Scientist: The target is a phosphatidylinositol-3,4,5-trisphosphate 3-phosphatase from Ogataea, or possibly one domain of it: MMLPAPGKYSTVIHSRKLDLSYILPNLAACSGPTDNKAKVCANHIVDLVEALNRNHGKSNWMIVNLREEKVGYDPSLVTDNGGEFLYRPFKDHSPIPLFSLLETIVKIEEFLQQSPNNVVVVHCKHGKGRTGSIIVAYLMFKFGLCFREANAVFQERRRAFRTGITIQSQIRYMHYFEFFLQDKKRQQFYRQLLKSEFRAIDVKIRIVNPSRSLLDNAKDMLVTINGEKACSQEVENMQLTYYCPVSCEPDMVVQFNFNLNSILQGLGRVWINVIMEYKYQYLASKQSFNYFERPKSKVKKNPTQVAHCVITIPWSELDGFKGTKNKGVKLLECVEIEFTATLKNTEDIVSIQRQVALAGMLGMKK

The starting design is a 67-residue minibinder: KKVSELSDEEYQAVRDFFVELFIADVPEGATITVKMTPSDDDKALYVNLTITENGKKHKFKFIVDLS

Predicted structure:
Amino acid sequence: MMLPAPGKYSTVIHSRKLDLSYILPNLAACSGPTDNKAKVCANHIVDLVEALNRNHGKSNWMIVNLREEKVGYDPSLVTDNGGEFLYRPFKDHSPIPLFSLLETIVKIEEFLQQSPNNVVVVHCKHGKGRTGSIIVAYLMFKFGLCFREANAVFQERRRAFRTGITIQSQIRYMHYFEFFLQDKKRQQFYRQLLKSEFRAIDVKIRIVNPSRSLLDNAKDMLVTINGEKACSQEVENMQLTYYCPVSCEPDMVVQFNFNLNSILQGLGRVWINVIMEYKYQYLASKQSFNYFERPKSKVKKNPTQVAHCVITIPWSELDGFKGTKNKGVKLLECVEIEFTATLKNTEDIVSIQRQVALAGMLGMKK
Amino acid sequence: KKVSELSDEEYQAVRDFFVELFIADVPEGATITVKMTPSDDDKALYVNLTITENGKKHKFKFIVDLS
Repeated sequence: MMLPAPGKYSTVIHSRKLDLSYILPNLAACSGPTDNKAKVCANHIVDLVEALNRNHGKSNWMIVNLREEKVGYDPSLVTDNGGEFLYRPFKDHSPIPLFSLLETIVKIEEFLQQSPNNVVVVHCKHGKGRTGSIIVAYLMFKFGLCFREANAVFQERRRAFRTGITIQSQIRYMHYFEFFLQDKKRQQFYRQLLKSEFRAIDVKIRIVNPSRSLLDNAKDMLVTINGEKACSQEVENMQLTYYCPVSCEPDMVVQFNFNLNSILQGLGRVWINVIMEYKYQYLASKQSFNYFERPKSKVKKNPTQVAHCVITIPWSELDGFKGTKNKGVKLLECVEIEFTATLKNTEDIVSIQRQVALAGMLGMKK
Repeated sequence: KKVSELSDEEYQAVRDFFVELFIADVPEGATITVKMTPSDDDKALYVNLTITENGKKHKFKFIVDLS
């Protein structure tokens, strides 16, 4: 499928230039609008609404707002004035939860398919990382681009922010979605799988080859999962090991915090999808994917232990590893995360298997 | 709910689900085996899945919590 050129609609309204980029003729990105009339330099929601009505006509456009920290404007200014409004918030500098990503892409495609004149505008605060996650995923979904190609298109066509997606957990989630798209025969199974409530239990986190500075201050290092649960710590043989009995979400975030003078400083974090990592453990041993090449574990395993899911995250792949004046100083070689996936309820499993079996019998898809 | 309360259909559906998780990626000639055992309190089902390829084993553990 051929990738369309960027859209060529005017982004000027009342002599003010909007921060609005048409990545496709029917898909645009912008920085987060405001309804605060005192803000002179920001996109104003009334100007954006008027520009979209001028360019595309009433009822032919939808705004997707990803901004968790605040909506930024009264949504009725959109819905009462010719537009549709979809709210899909997620945290800044973080990936979108994987099922929410899929639902959002499906919703965008459904709206665009209702009319060839329809346009979707996606924004967060700056129209960059979070907005890029949605636009890059849509480009992969619609045009079969790989992540690198889709990210390059976004980088080129979103001129206000020319970096593309750079946060490692956002990239990881784009690769999860890229994998989902490659197995067309089993997309219904994966869709139901992503909807399921898989969680991690018996979480073990090993810091491999910590720096001397980190070791000397190990008492002040705290590890949390999904913003909660302090993990217990064990120090042995130049390793820091953390144990956490439970996770709360299918999309797990492990945060490494440092207690400095009774104030917690974020050192780094990593987001993973619990069940997708089981798949990638198996696939990584069999296929050469650049985005799945991870360092081998340097910690000897007890030969009688049963492997479940073990992920190795190098220092360079941690998100937001900040909190000291030594930003850019390597504090550890890698983090190894080990866990068992658990699923509540058999009803989802029975429903999934019935749908897969029916599809196979009818020769539709797997 | 307890493991002993699962119907044969429910039990087989659990096995088939975990097989389906990997089957598309398993090469011809490899095998998938699934062993399911109840927890001590009969409120969870431990699922141990093994993929055997050319004598090499890949093992995965899952838990189905029925409580």

Where do they meet?

Colleague: The binder's first helix lies against a hydrophobic patch that includes target F189, L193, I275 and I352, bordered by R186, K279 and K286. Its third strand pairs with the target backbone at A341 and L343, and several binder side chains surround target Y282. Residues numbered above 67 are always the target's. All structures and binding effects here are computed, and would take experiments to confirm.

Scientist: With that design as the parent, what about E20R, L21F and F22N in the helix? E20 forms a salt bridge with R186, L21 touches F189, L193 and I275, and F22 touches Y282.

Colleague: Predicted affinity is much lower, and no reliable pose emerges. Arginine may repel R186, but the three edits cannot be separated.

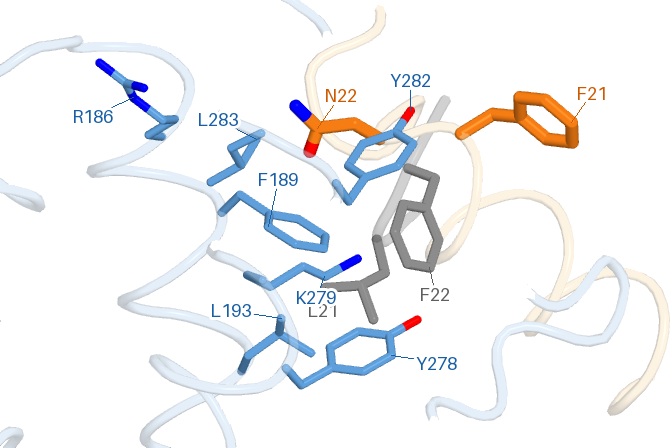
F22N and L21F near target F189, L193 and Y282, with old side chains gray, new ones orange and target residues blue. Dashes in these pictures mark polar contacts in a single prediction; the text follows the consensus of the predictions, so the two can differ.

Scientist: And D16T, L21M and E53K? D16 grazes Q353, L21 sits in the hydrophobic patch, and E53, on the second strand, hydrogen-bonds to Y282 and pairs with K286.

Colleague: This variant comes out far behind in the prediction, with its placement uncertain. Lysine beside K286 is a plausible cause, though methionine may also fit poorly.

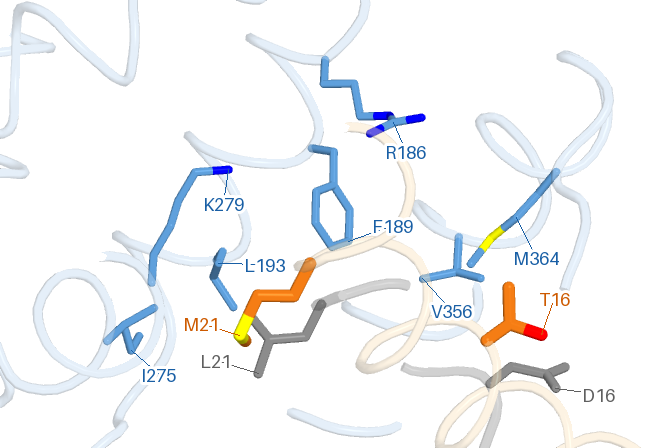
L21M and D16T near target F189, L193, I275 and V356.

Scientist: What about D16H with F17W? Beside the lightly engaged D16, F17 touches F189, L193, F198, I349, I352 and Q353.

Colleague: Predicted affinity is essentially unchanged, so the parent stays. Tryptophan keeps those contacts except Q353, which histidine only skims. The patch seems to accept a larger ring without rewarding it.

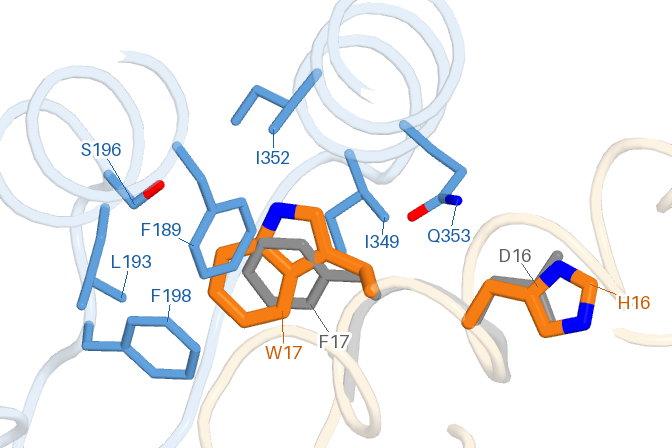
F17W and D16H near target F189, F198, I352 and Q353.

Scientist: Take E53M alone, replacing the glutamate that meets Y282 and K286.

Colleague: The modelled interaction gets weaker, and the pose is unreliable. Methionine has similar reach but no charge, so the carboxylate probably matters.

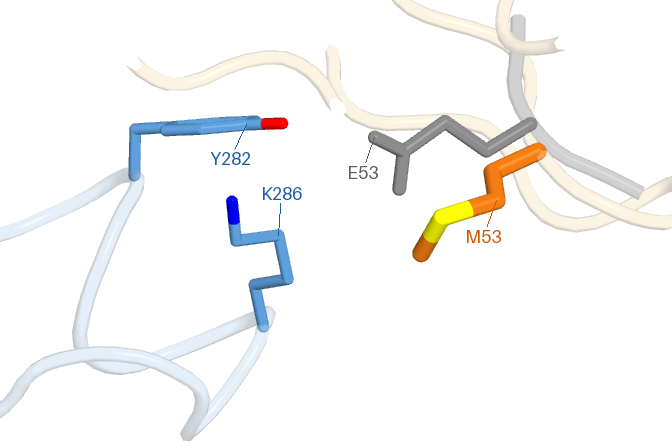
E53M beside target Y282 and K286.

Scientist: How do A13I, E20D and F22V fare? Along the helix, A13 touches V350, E20 pairs with R186, and F22 rests on Y282.

Colleague: They are predicted to diminish binding greatly, leaving no clear pose. Aspartate may be too short for the salt bridge, valine lacks the ring, and isoleucine might crowd V350. Any of these could contribute.

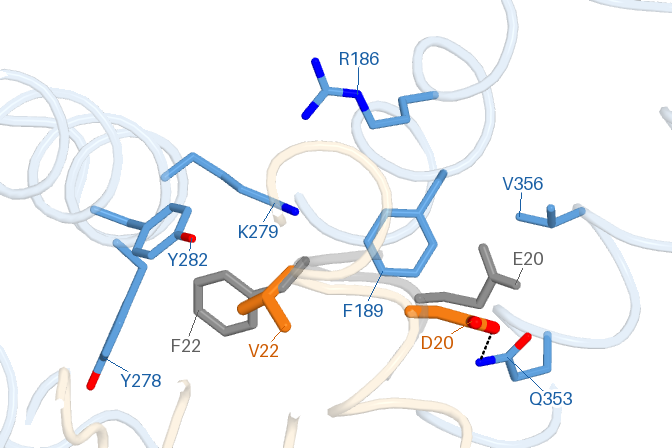
E20D and F22V near target R186, F189 and Y282.

Scientist: And A13V, E53P and K59Q? A13 meets V350, E53 holds Y282 and K286, and K59, on the third strand, touches V306.

Colleague: Predicted affinity is lower, with no dependable placement. Proline removes the carboxylate and may distort the strand, although its effect is not isolated.

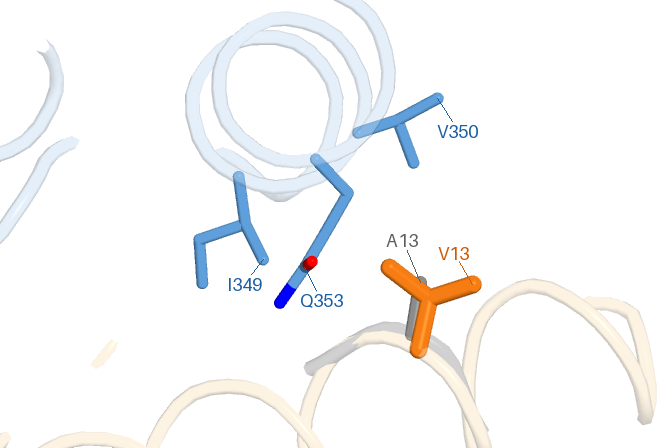
A13V near target I349, V350 and Q353.

Scientist: Consider L6F, L21E and D65T. Loop residue L6 brushes T346, L21 contacts the hydrophobic patch, and D65 makes backbone hydrogen bonds with L343 and N345.

Colleague: The modelled interaction gets much weaker, and the pose is unresolved. My main suspect is E21, since burying a charge among hydrophobic groups is costly.

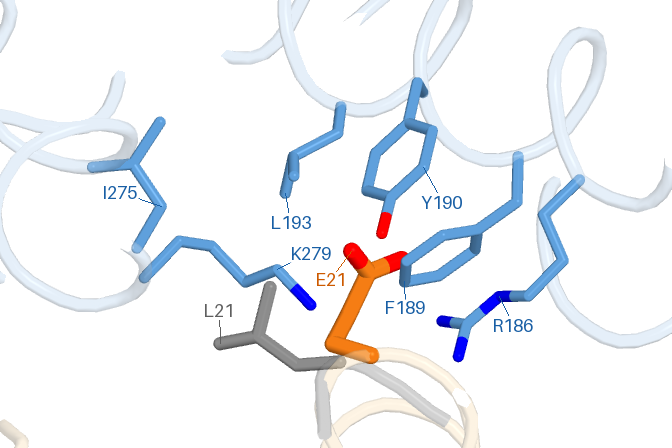
L21E, overlaid on the parent's pose, near target F189, L193 and I275.

Scientist: What of L21W, A24Q and I51G? Besides L21 in its patch, these replace the helix alanine against R186 and a second-strand isoleucine against Y282.

Colleague: The prediction puts this variant far behind, without a trustworthy pose. Tryptophan may be too bulky, while glycine could loosen both the strand and the packing around Y282.

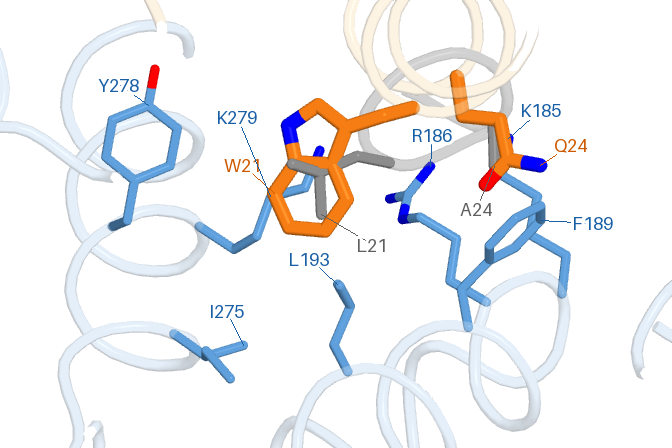
L21W and A24Q near target R186, F189 and I275.

Scientist: What does P27D do? That loop proline makes only glancing contact with Y282 and K286.

Colleague: It is predicted to boost binding, and this variant becomes the parent. D27 forms a salt bridge with K286, which also pairs with binder E53. Giving that lysine another acidic partner likely explains the gain.

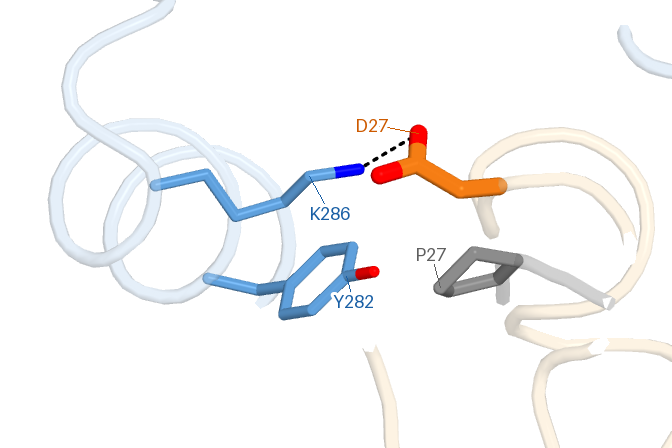
P27D beside target Y282 and K286.

Scientist: And F17V with N54G? In this parent F17 touches L193, F198, L343, I349 and I352, while loop residue N54 has no lasting target contact.

Colleague: Predicted affinity is higher, and both edits carry forward. V17 touches I352 and Q353, and G54 stays off the target. Binder A13, E20 and E53 gain packing, while L21, F22 and D25 lose some. Valine may let the helix settle differently, or glycine may ease the loop, but the contacts do not decide it.

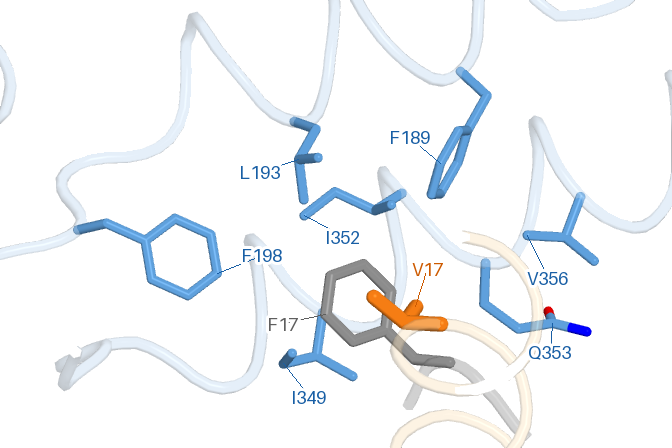
F17V near target L193, F198, I352 and Q353.

Scientist: How about L21R, D25M and E53W? L21 now rests on I275, helix residue D25 pairs with K279, and E53 pairs with K286.

Colleague: Predicted affinity is far lower, and no convincing pose remains. Removing two acids and adding arginine probably suits this positively charged edge badly.

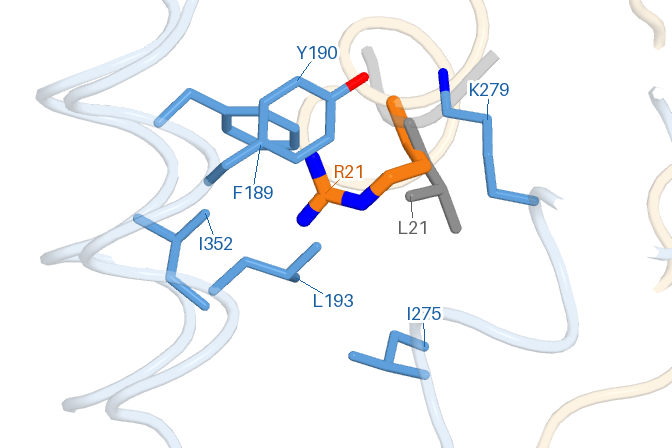
L21R, overlaid on the parent's pose, near target L193, I275 and K279.

Scientist: What about E20W alone? The glutamate lies against F189 and V356 while bridging to R186.

Colleague: It is predicted to diminish binding sharply. Tryptophan touches V356 and L362 but leaves R186 and F189. Binder D25 picks up a salt bridge to R186, which apparently does not compensate.

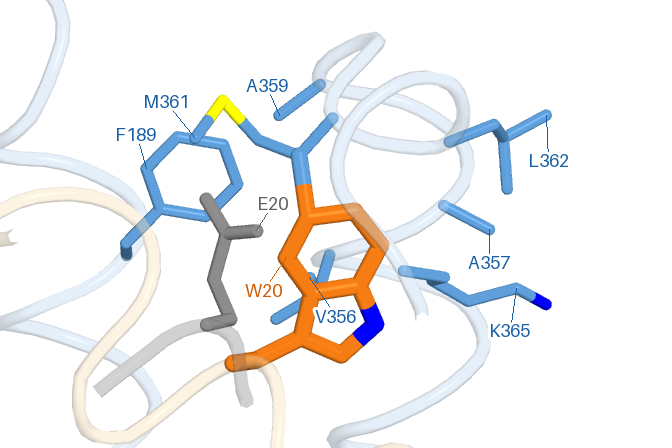
E20W near target F189, V356 and L362.

Scientist: And E20V, replacing that same partner of R186?

Colleague: It comes out behind the parent in the prediction. Valine meets L193, V356 and A359, and binder R15 ends up near the similarly charged K366. Both single edits suggest that hydrophobic contact here cannot replace the salt bridge.

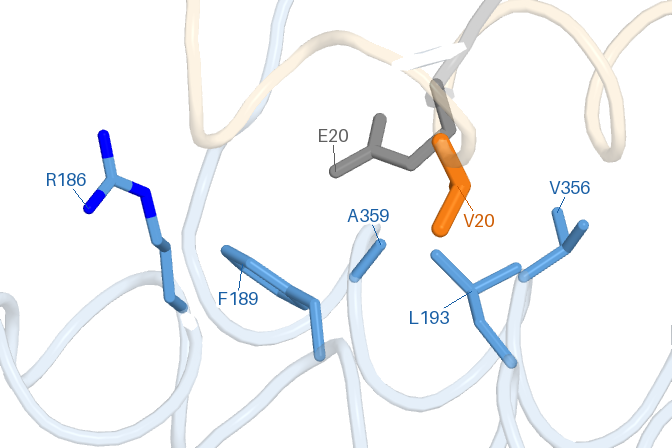
E20V near target R186, L193, V356 and A359.

Scientist: Consider E5D, A24P and K61S. Loop residue E5 has no stable target contact, A24 touches R186, and third-strand K61 touches V306 and hydrogen-bonds through its backbone to Y278.

Colleague: The modelled interaction gets stronger, making this variant the parent. S61 keeps the Y278 bond and reaches the A307 backbone with both its backbone and its hydroxyl. P24 still touches R186, D5 stays unengaged, and binder V64 gains contact with I349. The serine's hydrogen bonds are an attractive explanation, but no variant tests it alone.

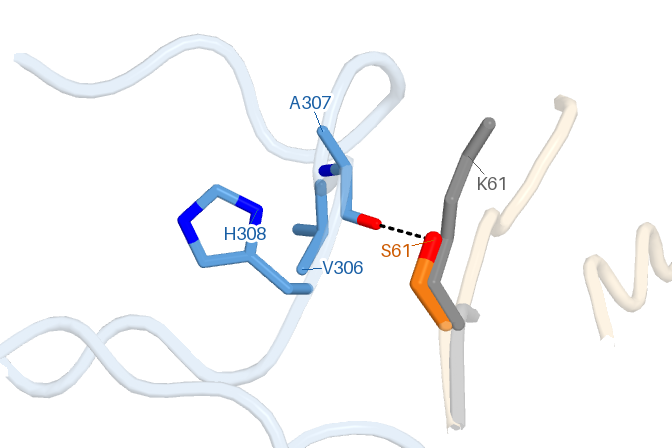
K61S beside target V306, A307 and H308.

Scientist: What happens with F22W? The phenylalanine now lies against Y278 and Y282.

Colleague: Predicted affinity is lower. Tryptophan keeps both tyrosines, but binder E20 loses its R186 salt bridge and its contact with V356. The larger ring may shift the helix.

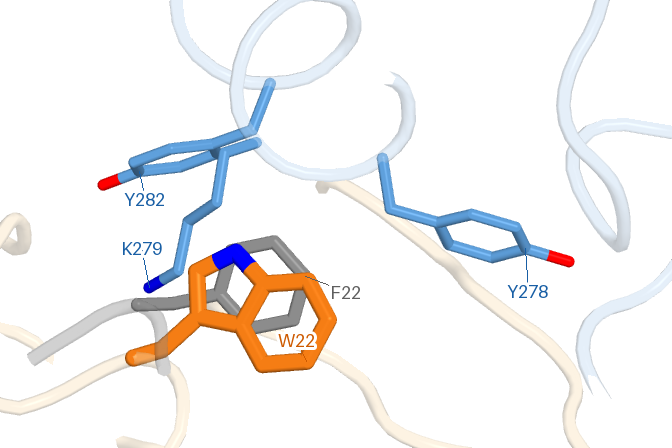
F22W beside target Y278, K279 and Y282.

Scientist: And V17L, I23R and F60L? V17 touches I352 and Q353, helix residue I23 grazes R186, and third-strand F60 rests on Y278 and Y282.

Colleague: The modelled interaction gets far weaker. L17 meets I349 and I352, R23 finds no steady partner, and L60 only skims Y278, Q281 and A307. Lost aromatic packing is a likely cost, though the other edits may share the blame.

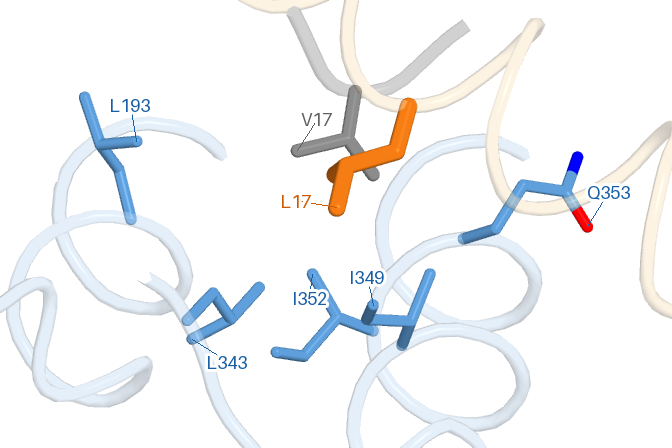
V17L near target I349, I352 and Q353.

Scientist: What about P24G, at the proline against R186?

Colleague: It is predicted to diminish binding. Glycine hardly reaches R186, and binder D25 and I63 lose contact with Y282 and I201, respectively. Proline probably supplies useful surface and rigidity.

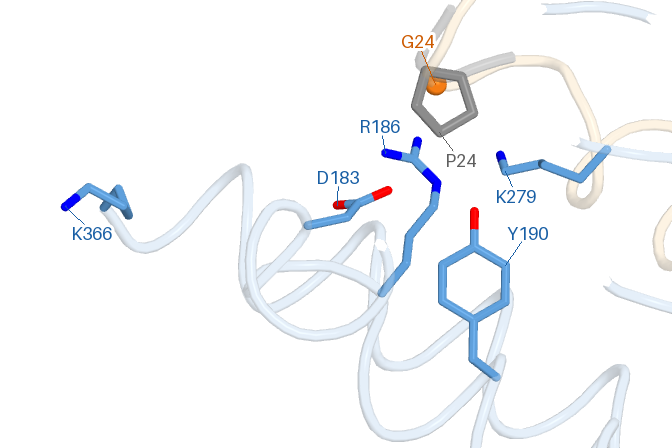
P24G near target D183, R186 and Y190.

Scientist: Which design is best overall?

Colleague: The one carrying E5D, F17V, A24P, P27D, N54G and K61S. Its modelled interface is confident, and its predicted affinity is much higher than at the start: KKVSDLSDEEYQAVRDVFVELFIPDVDEGATITVKMTPSDDDKALYVNLTITEGGKKHKFSFIVDLS

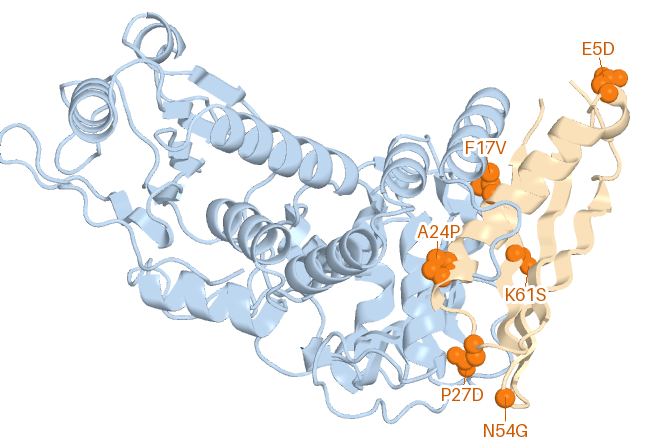
The final complex, with the target pale blue, the binder pale orange and side chains that differ from the start as orange spheres.

Scientist: So what does this target want from a binder?

Colleague: The predictions favor acids facing its positive edge: binder E20 at R186, D25 at K279, and D27 and E53 at K286. Single edits support positions 20, 27 and 53 directly. They also favor phenylalanine at binder 22, and probably 60, against target Y278 and Y282, and proline over glycine at 24.

On evidence from combined edits, valine suffices at binder 17, leucine seems worth keeping at 21 against I275, and a small hydrogen-bonding serine suits 61. The best design also retains the strand pairing of binder I63 and D65 with target A341 and L343. The predictions argue against neutralizing or reversing those acids, enlarging F22 and, less certainly, shrinking F60 or putting charge or bulk at 21.